The binding site on the Bacillota regulatory protein ArsR posed a problem of mixed chemistry. Its largely helical surface set lysines and arginines among small nonpolar side chains and polar groups, so a partner had to cover hydrocarbon while accommodating charges that prefer water.

The target sequence was: MRGDIYDRRARIAKALAHPLRLKIIDQLASDRERCVCELVEAIGCDQPVISKHLAVLRNAGVVAFRQEGTSVYYRLRTPCIKNFLECIDRVIKEDLQEIKKEMDGVFSCIDLG

The starting design, a 68-residue minibinder, was: GYYEVENLNVDGYKYSDKEAEEFGREYAREMEDEEITSVESVVKDGNRWLVFRNEDDEPIASIMVEPQ

This is the structural model for those sequences.
């Protein structure tokens, strides 16, 4: 729990560093609460798998939950985490543009005949 | 949770001991950078728990599991 700011930052980054956890964040990014069953249906993984990843996100403080009867509903604790996904997407886009630029260069050399 | 450690089981899903052991060891490595050297089954207030400890006997995580 305690530590310097870099330890705290790293804990959150570790929680985000998994494809299924990023899919869960996507499902919650519309400010909508979702129960575990809705996440299971949307992502296509079994409930114990989804529950495990929710526990990681919850204990890192990325998601919050509330109980209503026998159902547990999750939401993003800080909705701005979706901006992190947008930043990642920009990195991915820039990388894909560079790959395309390299492939265009390769095709130019090949086409010279 | 059982101790002052992360309770990893708030969803009402009842893990088997095998599922809980896999989860607790994975959580310890991934989130706490810890290797688990012992897993203890304990009962407190009518609930059964697996408690995960490192080589220094420090509790790292706890998971509520199905009754025996």
């Amino acid at each position: 729990m305690r530590g310097d700011i870099y330890d705290r930052r790293a804990r959150i980054a570790k929680a985000l560093a998994h494809p299924l956890r990023l899919k869960i964040i996507d499902q919650l990014a519309s400010d909508r609460e979702r129960c575990v069953c809705e996440l299971v249906e949307a992502i296509g993984c079994d409930q114990p798998v989804i529950s495990k990843h929710l526990a990681v996100l919850r204990n890192a403080g990325v998601v919050a939950f509330r109980q209503e009867g026998t159902s547990v509903y999750y939401r993003l604790r800080t909705p701005c985490i979706k901006n992190f996904l947008e930043c990642i997407d920009r990195v991915i886009k820039e990388d894909l543009q560079e790959i395309k630029k390299e492939m265009d260069g390769v095709f130019s050399c090949i086409d010279l005949g | 949770g059982y101790y002052e450690v992360e309770n990893l089981n708030v969803d009402g899903y009842k893990y088997s001991d095998k599922e809980a052991e896999e989860f607790g060891r994975e959580y310890a490595r991934e989130m706490e950078d810890e290797e688990i050297t012992s897993v203890e089954s304990v009962v407190k207030d009518g609930n059964r728990w697996l408690v995960f400890r490192n080589e220094d006997d420090e509790p790292i995580a706890s998971i509520m599991v199905e009754p025996q």

Nothing was measured in a laboratory: all structures were predicted, and each effect was judged from the computed interface. Each round tested substitutions on the template, the best design up to that point.

## Round 1: position 15

The substitution p.Tyr15Lys reduced predicted binding. The binder's loop tyrosine had only grazed target Pro48, Ser51 and Lys52, and the variant could not be placed reliably. A new positive charge near Lys52 may have been responsible.

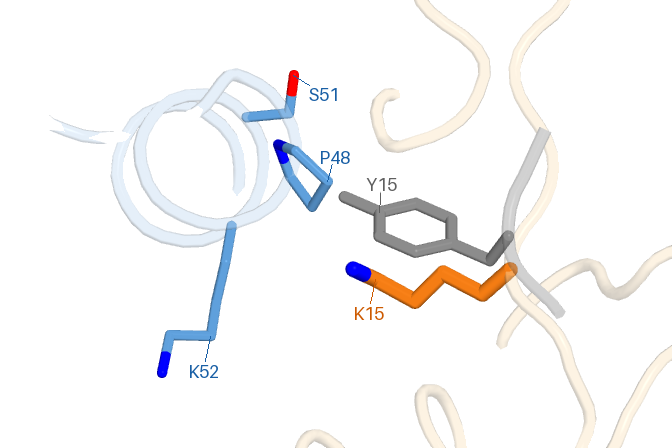
The substitution p.Tyr15Lys, with the old side chain gray, the new one orange, and target Pro48, Ser51 and Lys52 blue. These views use one predicted model apiece and draw its polar contacts as dashes; a bond that most other predictions lack is treated as absent in the text.

## Round 2: positions 30 and 31

The pair p.Glu30Thr/p.Met31Trp underperformed in silico. In the binder's first helix, Glu30 had formed a salt bridge with target Arg21, while Met31 lay against target Lys14, Ala15 and Val56. No dependable pose emerged. A rigid indole may have fitted poorly where flexible methionine had settled, but the two effects were not separated.

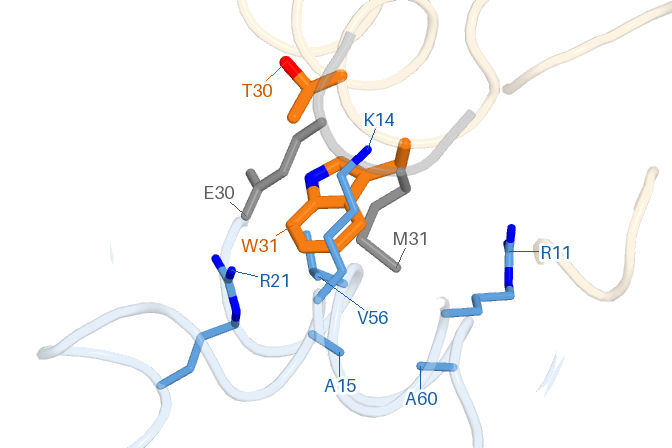
The pair p.Glu30Thr/p.Met31Trp near target Lys14, Ala15, Arg21 and Val56.

## Round 3: position 33

With p.Asp33Glu, predicted binding was essentially unchanged. Either acid in this binder loop paired with target Lys14, suggesting that the flexible partners absorbed the extra methylene. The template kept aspartate.

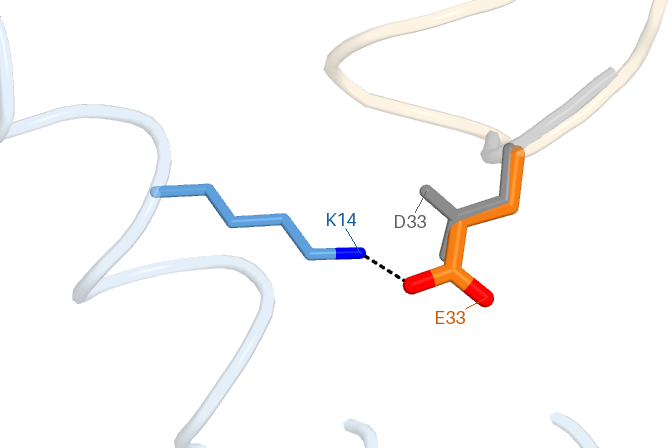
The substitution p.Asp33Glu beside target Lys14.

## Round 4: position 26

The modelled interface deteriorated sharply with p.Glu26Lys. The binder's helical glutamate had formed an ion pair with target Lys52, and the variant had no trustworthy placement. Reversing the charge probably turned attraction into repulsion.

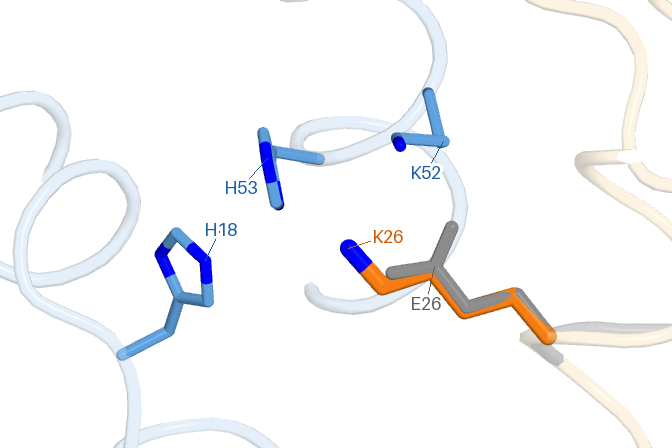
The p.Glu26Lys variant laid onto the template's pose, with target His18, Lys52 and His53.

## Round 5: position 27

The p.Tyr27Phe variant performed about as well as the template in silico and was not retained. This helical residue exchanged a hydrogen bond to target Arg11 for packing against target Asn59, while binder Val10 lost contact with target Arg58. The hydroxyl appeared dispensable in this setting.

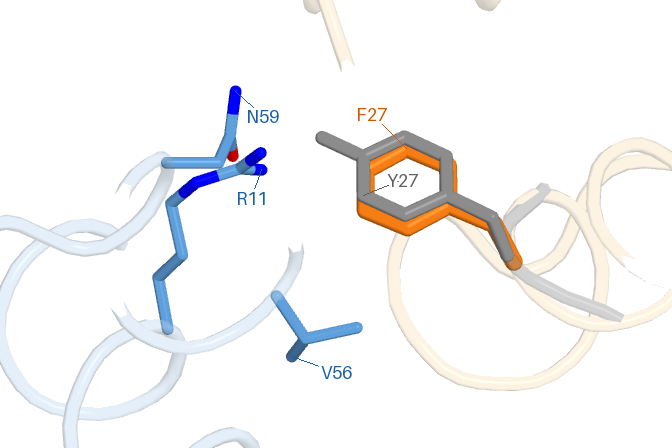
The substitution p.Tyr27Phe with target Arg11, Val56 and Asn59.

## Round 6: positions 10 and 31

Together, p.Val10Glu/p.Met31Asp were computed to be strongly unfavorable. The binder's loop Val10 had rested on target Arg58 and Phe65, and Met31 on the patch around target Ala15 and Val56. The variant's pose was uncertain. Burying carboxylates at nonpolar contacts would be costly, although either substitution could have dominated.

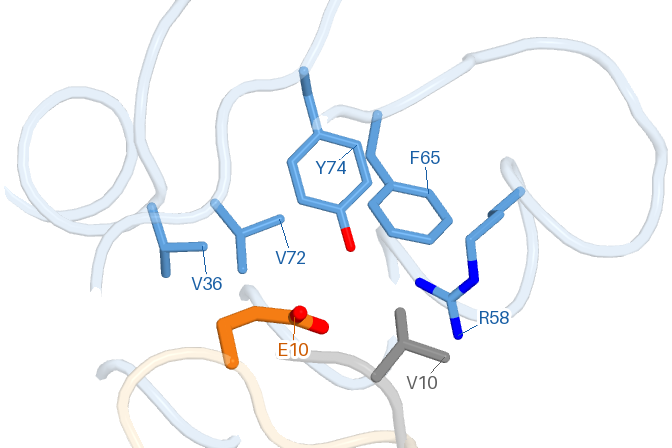
The p.Val10Glu site, with the variant laid onto the template's pose near target Val36, Arg58, Phe65 and Tyr74.

## Round 7: position 23

The p.Phe23Lys variant was predicted to bind much more weakly. From the binder helix, the phenyl ring had packed against target Lys52 and Ala55; with lysine, no convincing complex was found. Lysine's hydrocarbon stem can support a ring, so the substitution plausibly removed useful packing while bringing like charges together.

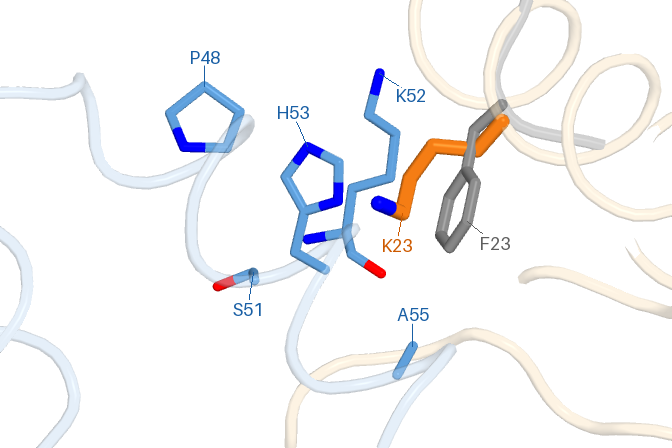
The p.Phe23Lys variant superposed on the template's pose, near target Lys52 and Ala55.

## Round 8: position 30

The substitution p.Glu30Gln made little difference to predicted binding. The helix lost its salt bridge to target Arg21, the glutamine merely brushed target Lys14, and binder Glu6 left target Asn59. The bridge therefore seemed inessential, though Glu30 stayed in the template.

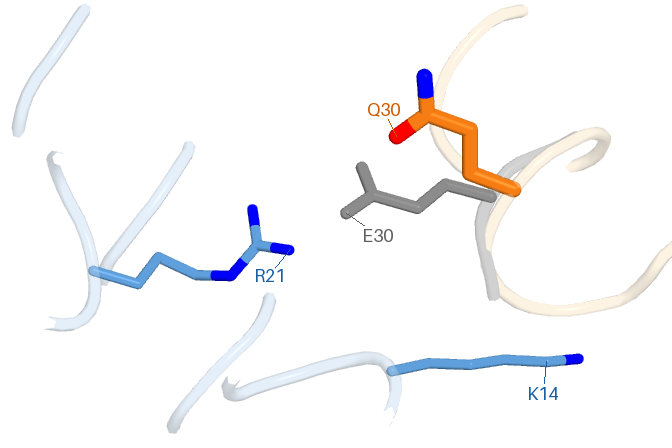
The substitution p.Glu30Gln with target Lys14 and Arg21.

## Round 9: position 13

Predicted binding held steady with p.Tyr13His, which was not adopted. In the binder loop, tyrosine had covered target Gln47 and Pro48, whereas the smaller ring kept only Pro48. Binder Asn7 and Asn9 gained backbone hydrogen bonds to target Asn59 and Arg58, respectively, and binder Val10 reached target Ser51, while binder Glu6 lost Asn59. These shifts may have cancelled out.

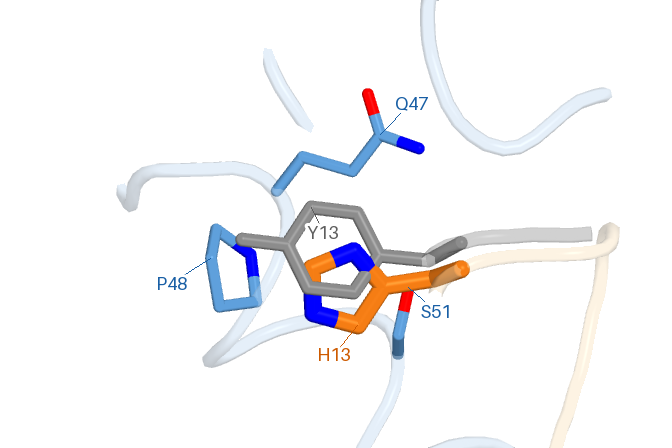
The substitution p.Tyr13His near target Gln47, Pro48 and Ser51.

## Round 10: position 7

The substitution p.Asn7His was computed to be roughly neutral and was set aside. Asparagine, in the binder's first strand, had scarcely reached target Arg58 and Asn59. Histidine made a backbone hydrogen bond to Arg58, an interaction that need not depend on side-chain identity.

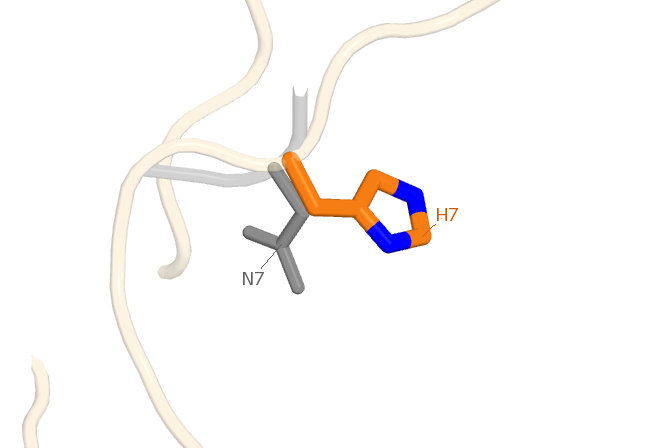
The substitution p.Asn7His, with no target residue near enough to draw.

## Round 11: position 8

The modelled interface neither improved nor deteriorated appreciably with p.Leu8Pro. The binder's loop leucine had skimmed target Ala55, Arg58 and Asn59; proline made no lasting contact, and binder Glu6 again lost Asn59. Leucine apparently contributed little, and the starting design remained the template.

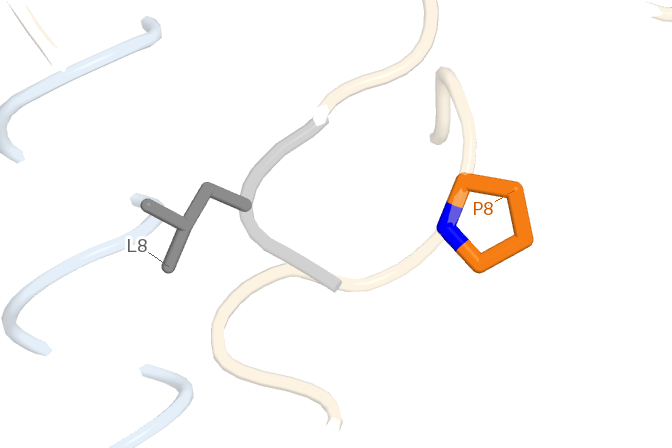
The substitution p.Leu8Pro, with the old binder laid onto the new pose and no target residue within drawing range.

## Round 12: position 6

With p.Glu6Ile, the modelled interface improved greatly, and the variant became the template. Glutamate in the binder's first strand had packed against target Asn59, yet isoleucine only lightly touched target Ala55 and Asn59, so its own contacts did not explain the gain.

Elsewhere, binder Glu4 acquired a salt bridge to target Arg11 and a hydrogen bond to Asn59, and binder Tyr15 settled against target Lys52. Binder Phe23 lost Ala55, and binder Glu26 lost its bridge to Lys52. The strand-favoring, β-branched isoleucine may have steadied the strand and let its neighbors seat better.

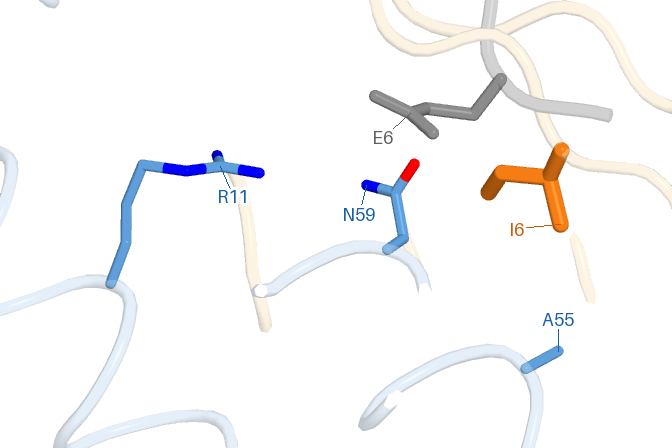
The substitution p.Glu6Ile with target Arg11, Ala55 and Asn59.

## Round 13: position 15

Predicted binding was greatly reduced by p.Tyr15Thr. In the new template, the loop tyrosine had packed against target Pro48 and Lys52 and hydrogen-bonded to their backbone. Threonine held no stable contact, and binder Asp11 lost a backbone hydrogen bond to target Gln47. The short side chain presumably could not span the gap.

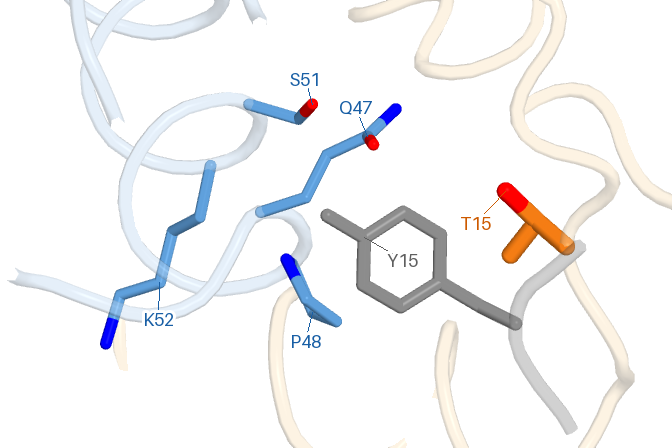
The substitution p.Tyr15Thr near target Gln47, Pro48, Ser51 and Lys52.

## Round 14: positions 4 and 15

The p.Glu4Asp/p.Tyr15Phe variant was predicted to bind more tightly, and both substitutions were carried forward. On the binder strand, Asp4 preserved the salt bridge to target Arg11 and the hydrogen bond to target Asn59, while its packing moved from Arg11 to Asn59. Binder Ile6 also closed against Asn59.

Binder Phe15 gave up the hydrogen bonds to the target backbone but lay across Pro48, Ser51 and Lys52. This suggested that the ring mattered more than the hydroxyl, although neither substitution could be credited alone.

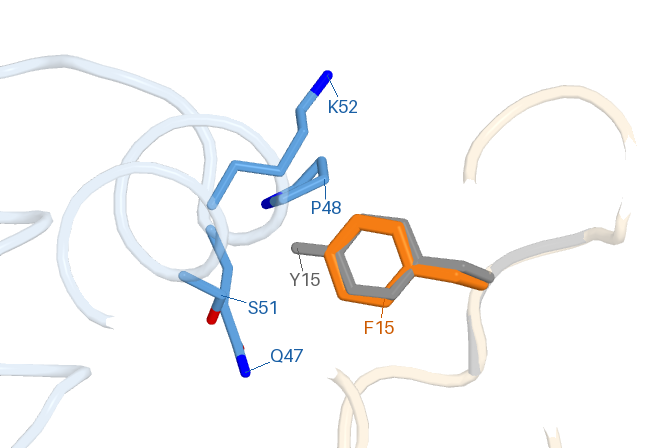
The p.Tyr15Phe site with target Gln47, Pro48, Ser51 and Lys52.

## Round 15: position 31

On its own, p.Met31Asp underperformed the template by a wide margin in silico. The helical methionine's packing against target Lys14, Ala15 and Val56 disappeared. Aspartate paired with target Arg21, but binder Glu30 lost that same partner. The variant thus seemed to sacrifice a nonpolar contact merely to relocate an ion pair.

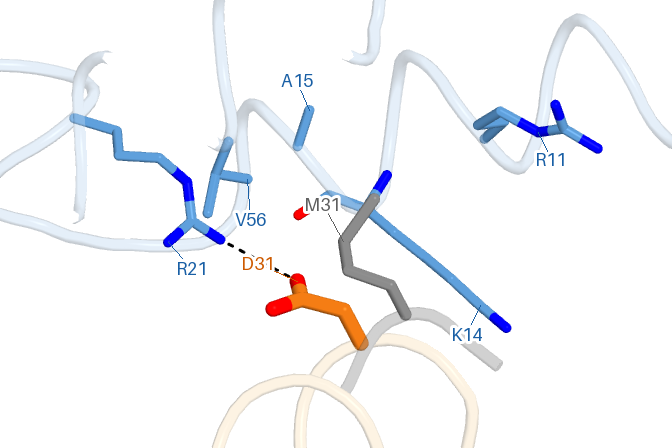
The substitution p.Met31Asp near target Lys14, Ala15, Arg21 and Val56.

## Round 16: positions 2 and 11

The combination p.Tyr2Ala/p.Asp11Arg was computed to be highly unfavorable. Both sites lay in binder loops. Alanine lost the tyrosine's contact with target Met1. Asp11 had nestled against target Val36, Ser51 and Tyr74, with hydrogen bonds to the latter two and a backbone bond to Gln47; arginine instead lay against target Thr70.

Binder Val10 also lost target Arg58 and Phe65, and binder Ile6 lost target Asn59. A long cation probably could not replace a compact acceptor between two hydroxyls, but the loss of Tyr2 may have contributed.

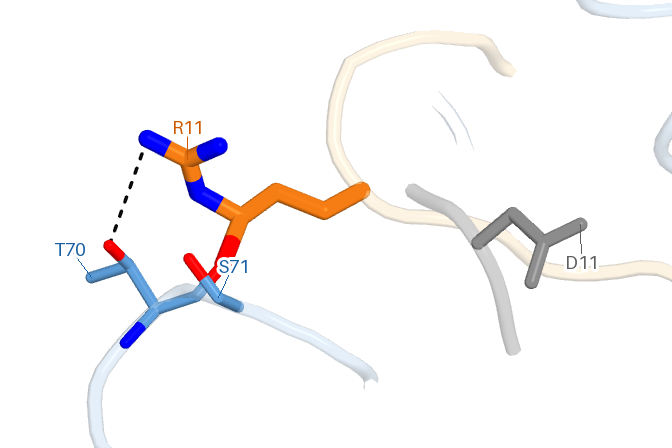
The p.Asp11Arg site, with the old binder laid onto the new pose near target Thr70 and Ser71.

## Round 17: positions 15 and 27

The modelled interface deteriorated severely with p.Phe15Leu/p.Tyr27Phe, and no reliable pose remained. Binder Phe15 had covered target Pro48, Ser51 and Lys52, a surface that branched leucine might match less well than a flat ring. However, binder Tyr27 by then packed against target Val56 and hydrogen-bonded to Asn59, so its earlier tolerance of phenylalanine might no longer have applied.

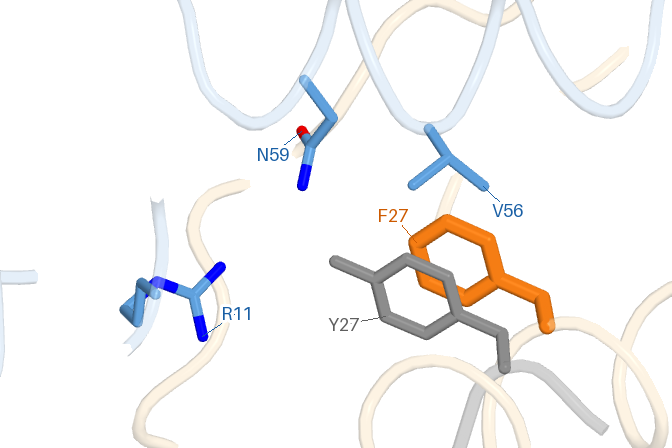
The p.Tyr27Phe site, with the variant laid onto the template's pose near target Arg11, Val56 and Asn59.

## What the predictions favored

The best design came from round 14 and carried p.Glu4Asp/p.Glu6Ile/p.Tyr15Phe. It far outperformed the starting design in silico, with a confidently predicted interface.

Its sequence was: GYYDVINLNVDGYKFSDKEAEEFGREYAREMEDEEITSVESVVKDGNRWLVFRNEDDEPIASIMVEPQ

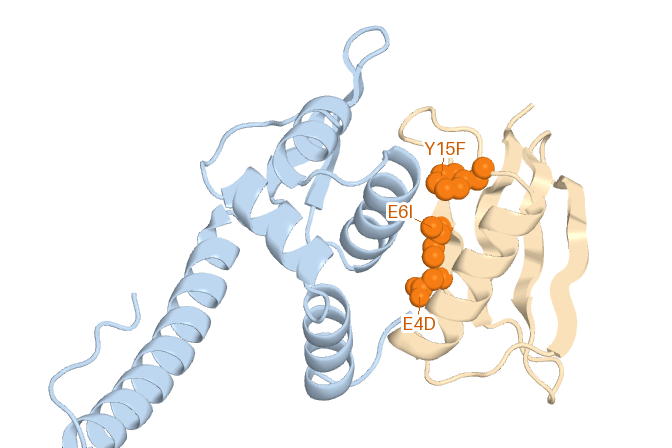
The whole final complex, with the target pale blue, the binder pale orange, and side chains that differ from the start as orange spheres.

The predictions favored substantial nonpolar side chains against the target's helices: an aromatic ring at binder position 15 over Pro48, Ser51 and Lys52, phenylalanine at 23 against Lys52 and Val56, and methionine at 31 against Lys14, Ala15 and Val56. At binder position 6, they strongly preferred isoleucine to glutamate, perhaps for indirect reasons.

Around this packing, the favored design placed binder Asp4 at target Arg11 and Asn59, binder Asp11 at target Ser51 and Tyr74, binder Val10 on target Arg58 and Phe65, and binder Tyr27 at target Val56 and Asn59, although their separate contributions were unresolved. Acids at binder positions 30, 32 and 33 met target Arg21, Arg11 and Lys14, respectively, with glutamine at 30 or glutamate at 33 tolerated in the starting design.

The predictions disfavored lysine at binder positions 15, 23 and 26, all near target Lys52, as well as threonine at 15 and, less certainly, arginine at 11. They also disfavored aspartate at 31: even on this basic surface, an acid was a poor modelled substitute for nonpolar packing.